Biochemist: How does a small helical protein hold on to a surface that mixes greasy side chains with arginines and exposed loop backbone, whose polar groups are costly to take out of water? That is the problem at this site on a STAS/SEC14 domain-containing protein, and the binder is a 68-residue minibinder.

The target sequence is: MYAITFRHDLNLLDIRWTGLFDEAGVNAYADELLRRFREAGFRIGYRLRMDMSGCSVQPVEAAAAINRRLGNFPRASRIAIVTGSAITRLQVKRFMTQPYLRIFAAAGEALDWLVAGDGEVAAA

The starting binder is: MKKVSRREFEAIVENIRLAIEEYRRRPGGDPRVLREAQALYFELSQRREAEFSEDQLERLQRIADGML

Computed backbone of the complex, before any changes:
């Protein structure tokens, strides 16, 4: 299950996952995200929060499917992952090697980092 | 003991297995981290209930940090 919110006041794409994806769920998620991103009109340099605190590490096949569908998603200036799960952190690092990515235990800390001014300067 | 769903348990165990395989191929990997990861994987693979001891959760954290 997933929730997608576009916060134009913060230039923020705010995503939350709950539970484990199967293949149909990955496709529904990817289709909705890609469609809504096009419609939202976000500019290069947006901020991304991915809150994974409501789920465990994804099945290997689900993570691979997500990467196939979204590996080339338009570039964020900062990516904050929210998880307290050690194995989720390892899975994230396996697929997401961007230097502008950080992992936080708490959603509030992630948001604070995302709205600080540094991300626009670090974009390149 | 922390109890989880069967799907969640299997996802964790399979993700550990994959991480071990990738780490084994890494030049300069720490053999102690690999050995600890393999020991944890073996223990979890033998468990019939979908649950973790506190020691296993702590080891998982340490192993994940070591494989980054």
């Amino acid at each position: 299950m997933y929730a997608i919110t576009f916060r134009h006041d913060l230039n923020l794409l705010d995503i939350r996952w709950t539970g484990l994806f199967d293949e149909a769920g990955v496709n529904a998620y990817a289709d909705e995200l890609l469609r809504r991103f096009r419609e939202a009109g976000f500019r290069i340099g947006y901020r991304l929060r991915m809150d994974m605190s409501g789920c465990s590490v994804q099945p290997v096949e689900a993570a691979a499917a997500i990467n196939r569908r979204l590996g080339n998603f338009p570039r964020a200036s900062r990516i904050a992952i929210v998880t307290g799960s050690a194995i989720t952190r390892l899975q994230v690092k396996r697929f997401m090697t961007q230097p502008y990515l950080r992992i936080f235990a708490a959603a509030g800390e992630a948001l604070d980092w995302l709205v600080a001014g540094d991300g626009e300067v670090a974009a390149a | 003991m922390k109890k989880v769903s069967r799907r969640e348990f299997e996802a964790i165990v399979e993700n550990i297995r994959l991480a071990i395989e990738e780490y084994r191929r890494r030049p300069g990997g720490d053999p102690r981290v690999l050995r600890e990861a393999q020991a944890l994987y073996f223990e979890l693979s033998q468990r019939r209930e979908a649950e973790f001891s506190e020691d296993q959760l702590e080891r998982l954290q340490r192993i994940a940090d070591g494989m980054l």

Structural biologist: All the structures and binding effects here are computed, not measured. The binder's first helix lies along the target's Ser56 to Val60 and reaches Leu20 and Arg94, while its third helix meets target Ala86, Arg89 and Leu90. Each variant makes one change to the best binder so far, which we call the reference, and is compared with it.

Biochemist: Take A64W. In the third helix, Ala64 rests against target Ala86 and Leu90. What does tryptophan do?

Structural biologist: Predicted affinity falls sharply, and the binder can no longer be placed on the target with confidence. There is probably too little room for an indole ring where the helices meet.

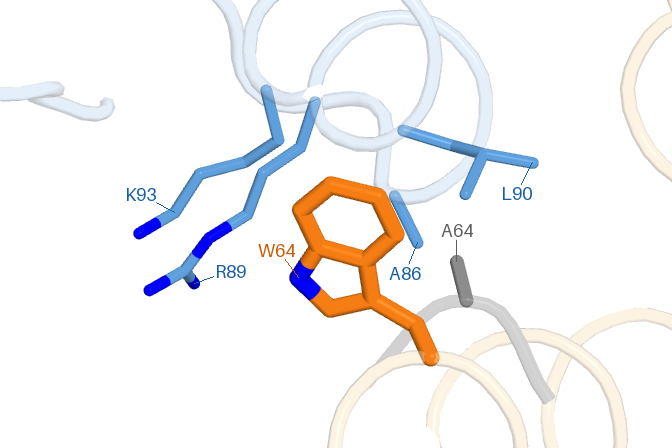
A64W, with the old side chain gray, the new one orange, and target Ala86, Arg89, Leu90 and Lys93 blue. Each close-up shows one of several predicted models, with close polar atoms joined by dashes; some don't hold up in repeat predictions, and the text doesn't count them.

Biochemist: And L60W, a turn earlier, where Leu60 only grazes target Ile87?

Structural biologist: It is predicted to weaken binding greatly. Trp60 does settle against Ile87, but binder Asn15 loses its own contact with that residue. The ring may be taking up space at the first helix's expense.

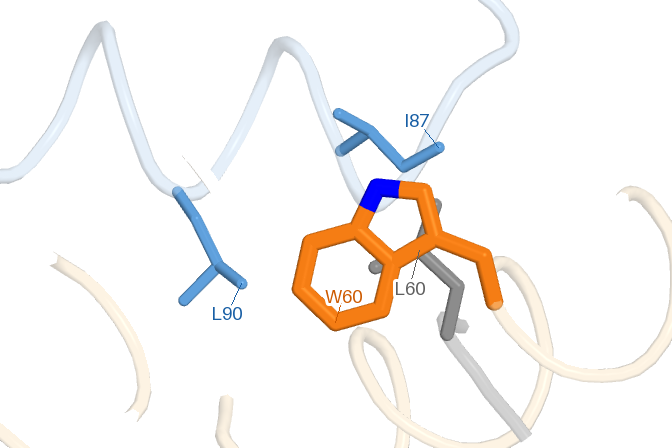
L60W beside target Ile87 and Leu90.

Biochemist: In the first helix, Glu22 lies against target Arg94 and forms a salt bridge with it. What about E22D?

Structural biologist: Predicted affinity rises, and this variant becomes the reference. Asp22 keeps the salt bridge without the packing. A side chain shorter by one methylene may give up less freedom when it pairs with the arginine.

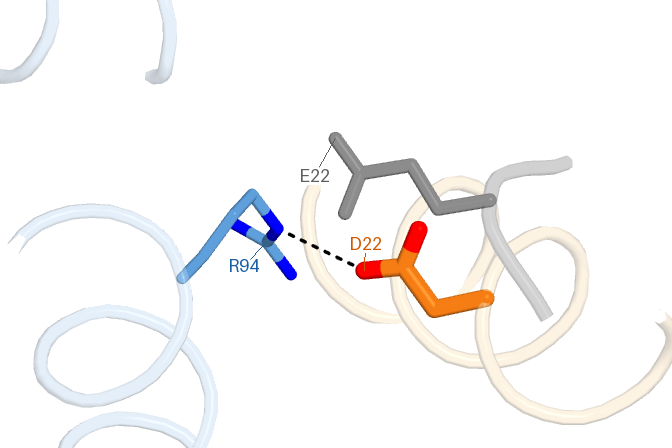
E22D with target Arg94.

Biochemist: Near the end of the third helix, Met67 leans on target Leu90. How does M67L fare?

Structural biologist: That change is predicted to weaken binding. Leu67 still meets Leu90, which also gains contacts with binder Ala19 and Ala64, but Ala64 leaves target Ile87, which it touches in the reference. The branched side chain perhaps shifts how the helix sits.

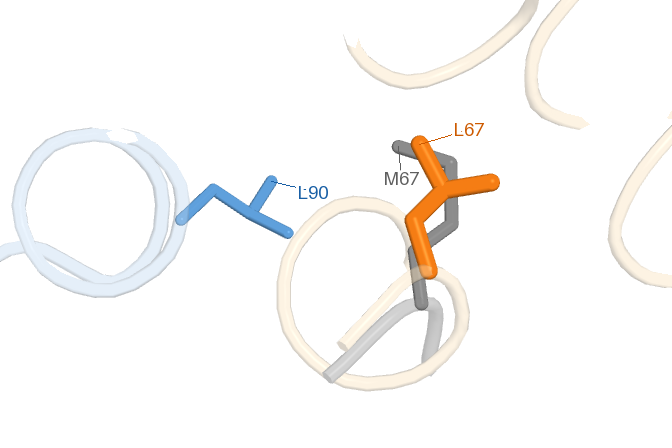
M67L next to target Leu90.

Biochemist: F42R puts a charge in the second helix, where Phe42 has no consistent contact with the target. Does it matter?

Structural biologist: Predicted affinity stays about level, so Phe42 remains. Arg42 finds no lasting partner either, which probably explains the result. Elsewhere, binder Ile12 gains a contact with target Val57 and binder Asp65 a salt bridge with target Arg89, while binder Ala64 loses target Ile87.

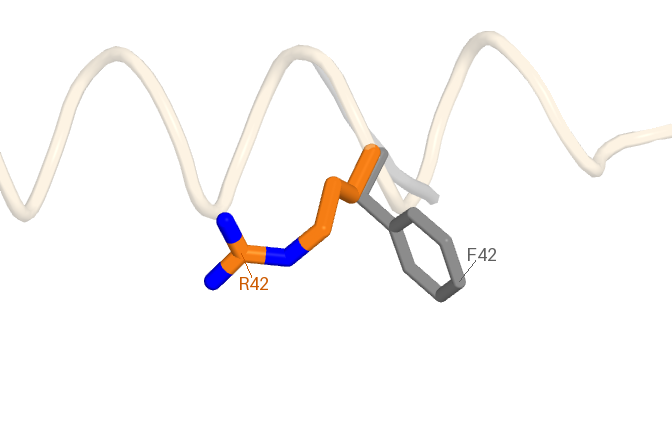
F42R, with no target residue near enough to draw.

Biochemist: Binder Leu18 sits against target Val60 and Arg94. What happens with its isomer, in L18I?

Structural biologist: There is little change in predicted affinity, and the reference stands. Ile18 keeps the same partners, and binder Arg7 adds a hydrogen bond to the backbone of target Leu20. Either branching pattern seems able to cover this patch.

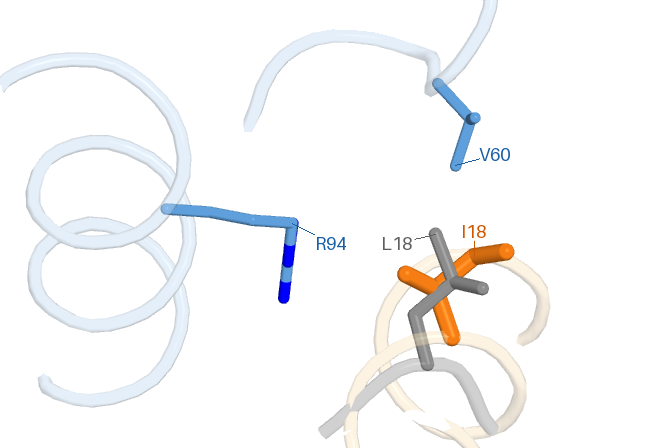
L18I with target Val60 and Arg94.

Biochemist: What about A11M? The methyl group of binder Ala11 meets target Pro59.

Structural biologist: Predicted affinity falls steeply, with no reliable bound arrangement. Alanine likely lets the first helix come close to the proline ring, and a longer side chain would hold it away.

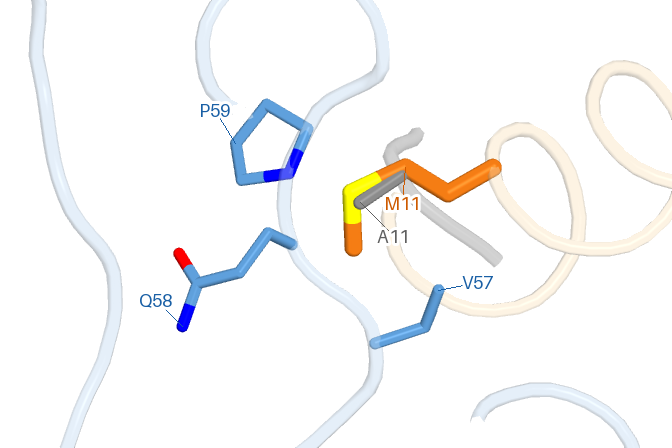
A11M beside target Val57, Gln58 and Pro59.

Biochemist: In the third helix, Gln61 touches target Ala86 and hydrogen-bonds to the backbone of both Gly84 and Ala86. How does Q61M compare?

Structural biologist: Methionine is predicted to weaken binding. It only brushes Ala86, and the hydrogen bonds are gone. Its length is similar to glutamine's, so the missing amide is the likely cause.

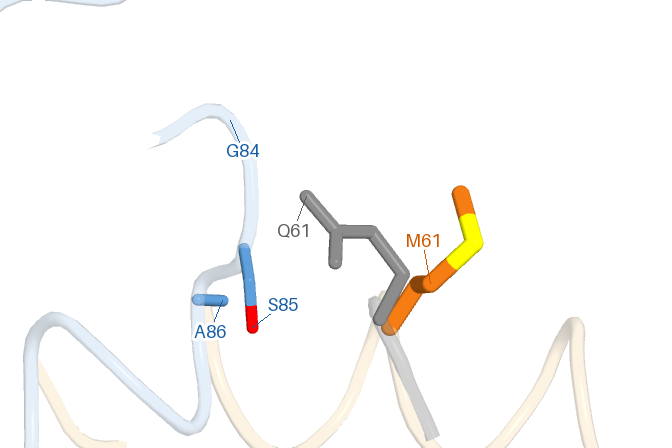
Q61M with target Gly84, Ser85 and Ala86.

Biochemist: Ile16, in the first helix, makes only glancing contact with target Ile87. What does I16L do?

Structural biologist: It is predicted to strengthen binding, and joins E22D in the reference. Leu16 touches Ile87 just as lightly, so the contacts don't explain the gain. Leucine generally suits a helix better than isoleucine does, and may steady the binder.

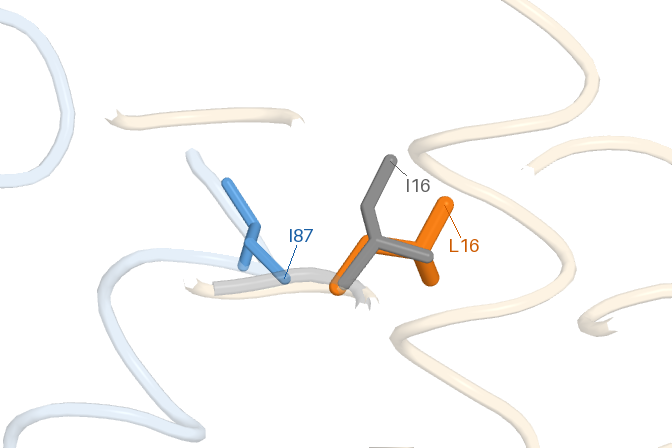
I16L near target Ile87.

Biochemist: Back at binder Gln61, with its bonds to the backbone of target Gly84 and Ala86, what comes of Q61N?

Structural biologist: Predicted affinity falls. Asn61 makes neither hydrogen bond and scarcely reaches Ala86. The amide is still there, but apparently on too short a stalk.

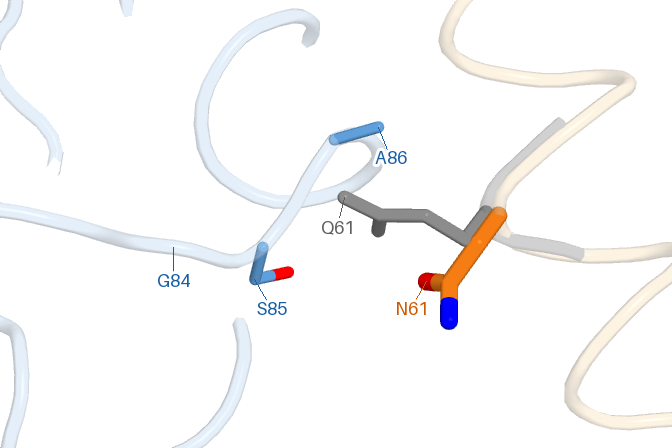
Q61N alongside target Gly84, Ser85 and Ala86.

Biochemist: M67F puts a ring where binder Met67 meets target Leu90. With what result?

Structural biologist: The ring is predicted to weaken binding. Phe67 keeps Leu90, and binder Glu8 gains a hydrogen bond to target Ser56. However, binder Gln61 loses its bond to target Gly84, and binder Ala64 parts from target Ile87. Leucine at 67 costs that same Ala64 contact, suggesting that flexible methionine lets the helix seat better.

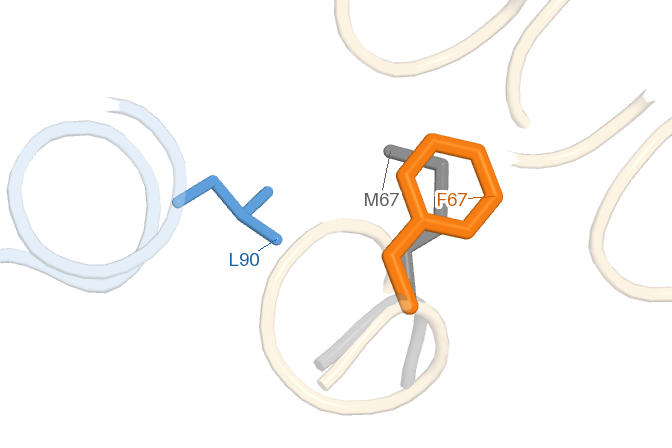
M67F with target Leu90.

Biochemist: And Q61F, replacing the glutamine that lies on target Ala86 and bonds to the backbone there and at Gly84?

Structural biologist: Here predicted affinity falls. Phe61 rests on Ala86, but its ring cannot make those hydrogen bonds, and binder Ala64 loses target Ile87. Nonpolar contact seems a poor substitute for pairing with this backbone.

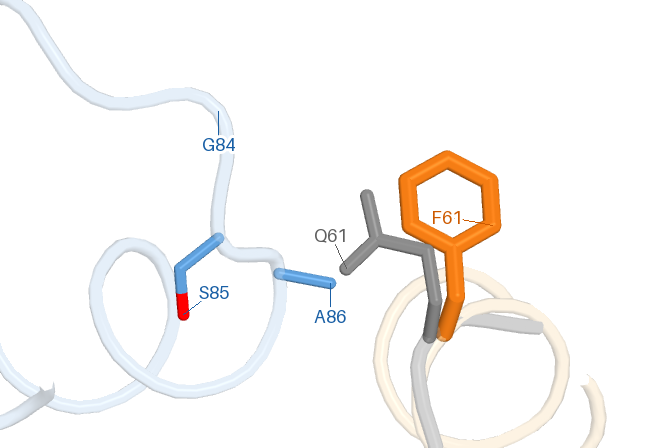
Q61F beside target Gly84, Ser85 and Ala86.

Biochemist: What does L18Y do where binder Leu18 covers target Val60 and Arg94?

Structural biologist: Predicted affinity is essentially unchanged, and leucine stays. Tyr18 contacts the same residues. Since leucine, isoleucine and tyrosine fare alike, this position probably has room to spare.

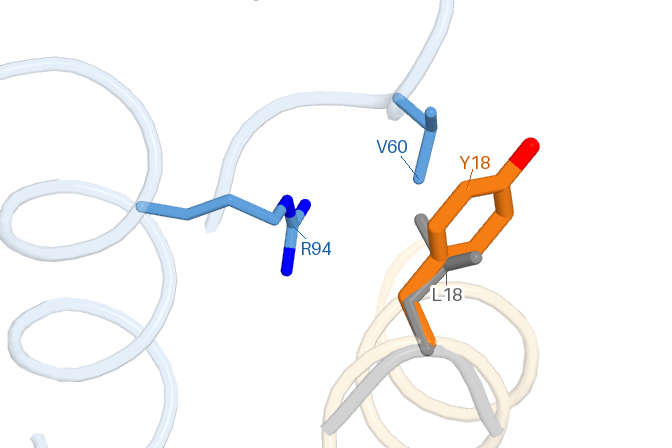
L18Y with target Val60 and Arg94.

Biochemist: Binder Leu16 just skims target Ile87. How about L16F?

Structural biologist: Phenylalanine is predicted to weaken binding severely, and no trustworthy pose emerges. With so little target contact at this position, the ring may instead disturb the packing of the binder's own helices.

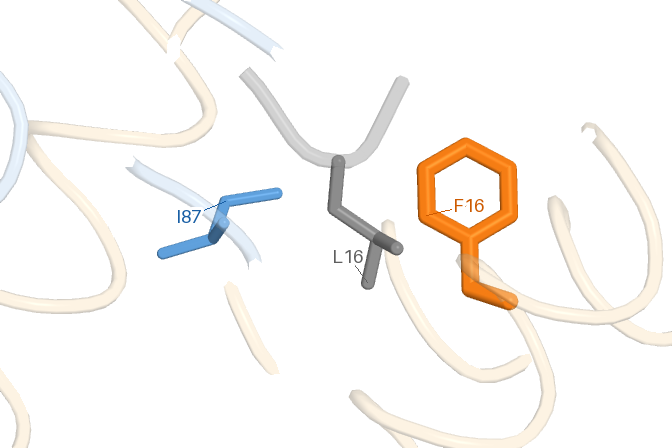
L16F, with the variant laid onto the earlier design's pose, near target Ile87.

Biochemist: Binder Asn15 nestles against target Val57 and Ile87, and hydrogen-bonds to Gln91, Arg94 and the backbone of Gln58. What follows from N15Q?

Structural biologist: Predicted affinity holds roughly steady, and the reference keeps asparagine. Gln15 loses those hydrogen bonds but lies against target Val57, Ile87 and Gln91, while binder Leu60 gains contact with Ile87. The added packing may offset the lost bonds.

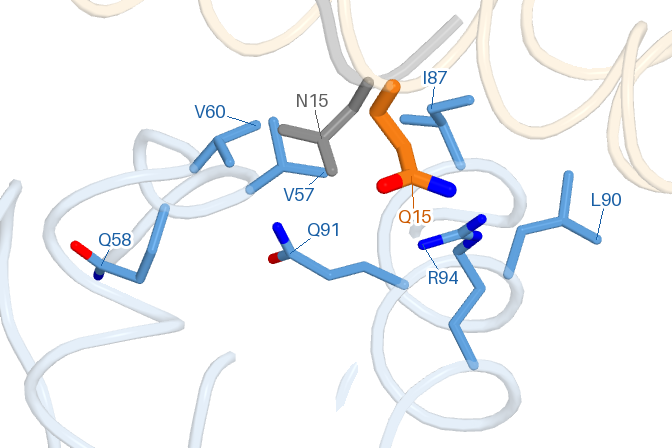
N15Q among target Val57, Gln58, Val60, Ile87, Leu90, Gln91 and Arg94.

Biochemist: In the current reference, Asp65 on the third helix is only just in touch with target Ala86 and Arg89. What does D65E give?

Structural biologist: Predicted affinity rises, so the change is carried forward. Glu65 now rests against Ala86. The extra methylene plausibly supplies that contact, and no salt bridge to Arg89 appears that could account for the gain.

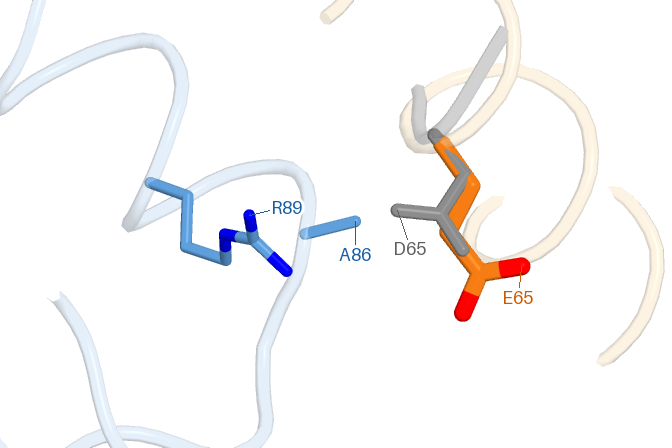
D65E with target Ala86 and Arg89.

Biochemist: Binder Ala64 now sits on target Ala86 and Ile87. What is the effect of A64F?

Structural biologist: Predicted affinity falls a long way. Phe64 touches both and adds target Leu90. Binder Ile12 gains target Ile87, and binder Arg7 bonds to the backbone of target Leu20. Yet binder Gln61 loses both its backbone hydrogen bonds and its contact with target Ala86. As with tryptophan, bulk probably pries the helix from its seat, despite the new contacts.

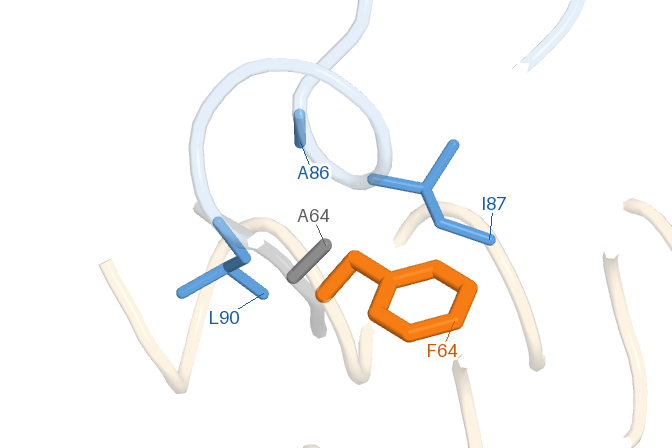
A64F beside target Ala86, Ile87 and Leu90.

Biochemist: Which design is best overall?

Structural biologist: The one carrying I16L, E22D and D65E. Its predicted affinity is far above that of the start, and its interface is modelled with confidence.

Its sequence is: MKKVSRREFEAIVENLRLAIEDYRRRPGGDPRVLREAQALYFELSQRREAEFSEDQLERLQRIAEGML

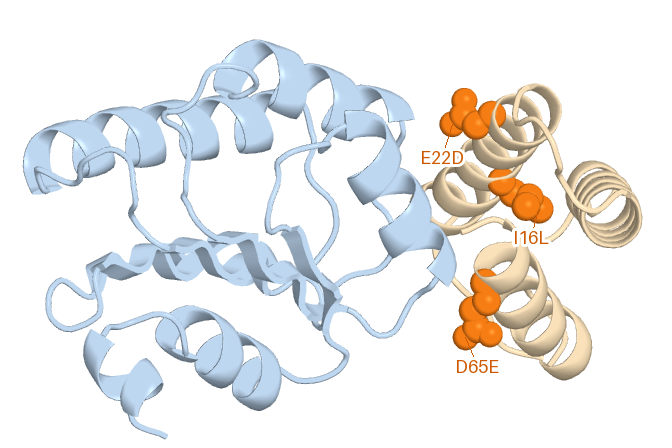
The whole final complex, with the target pale blue, the binder pale orange and the side chains that differ from the start as orange spheres.

Biochemist: So what does this target want from a binder?

Structural biologist: The predictions favor two closely seated helices with polar groups at the right reach. On the binder's first helix, Arg7 meets target Leu20 and the backbone of Phe21, Glu8 meets target Ser56, and Glu14 meets target Val60, though no variant tests those positions. A small Ala11 suits target Pro59. Position 15 accepts asparagine's hydrogen bonds or glutamine's packing, and position 18 accepts leucine, isoleucine or tyrosine. Leucine is preferred at 16, and aspartate at 22 for the salt bridge with target Arg94.

On the third helix, they favor glutamine at 61 to reach the backbone of target Gly84 and Ala86, alanine at 64, and glutamate at 65 against that same Ala86. Flexible Met67 suits target Leu90, with binder Leu68 covering target Arg89 and Leu90 just beyond the helix. They argue against bulk at binder positions 11 and 64, large rings at 16 and 60, leucine or phenylalanine at 67, and shortening Gln61 or removing its amide.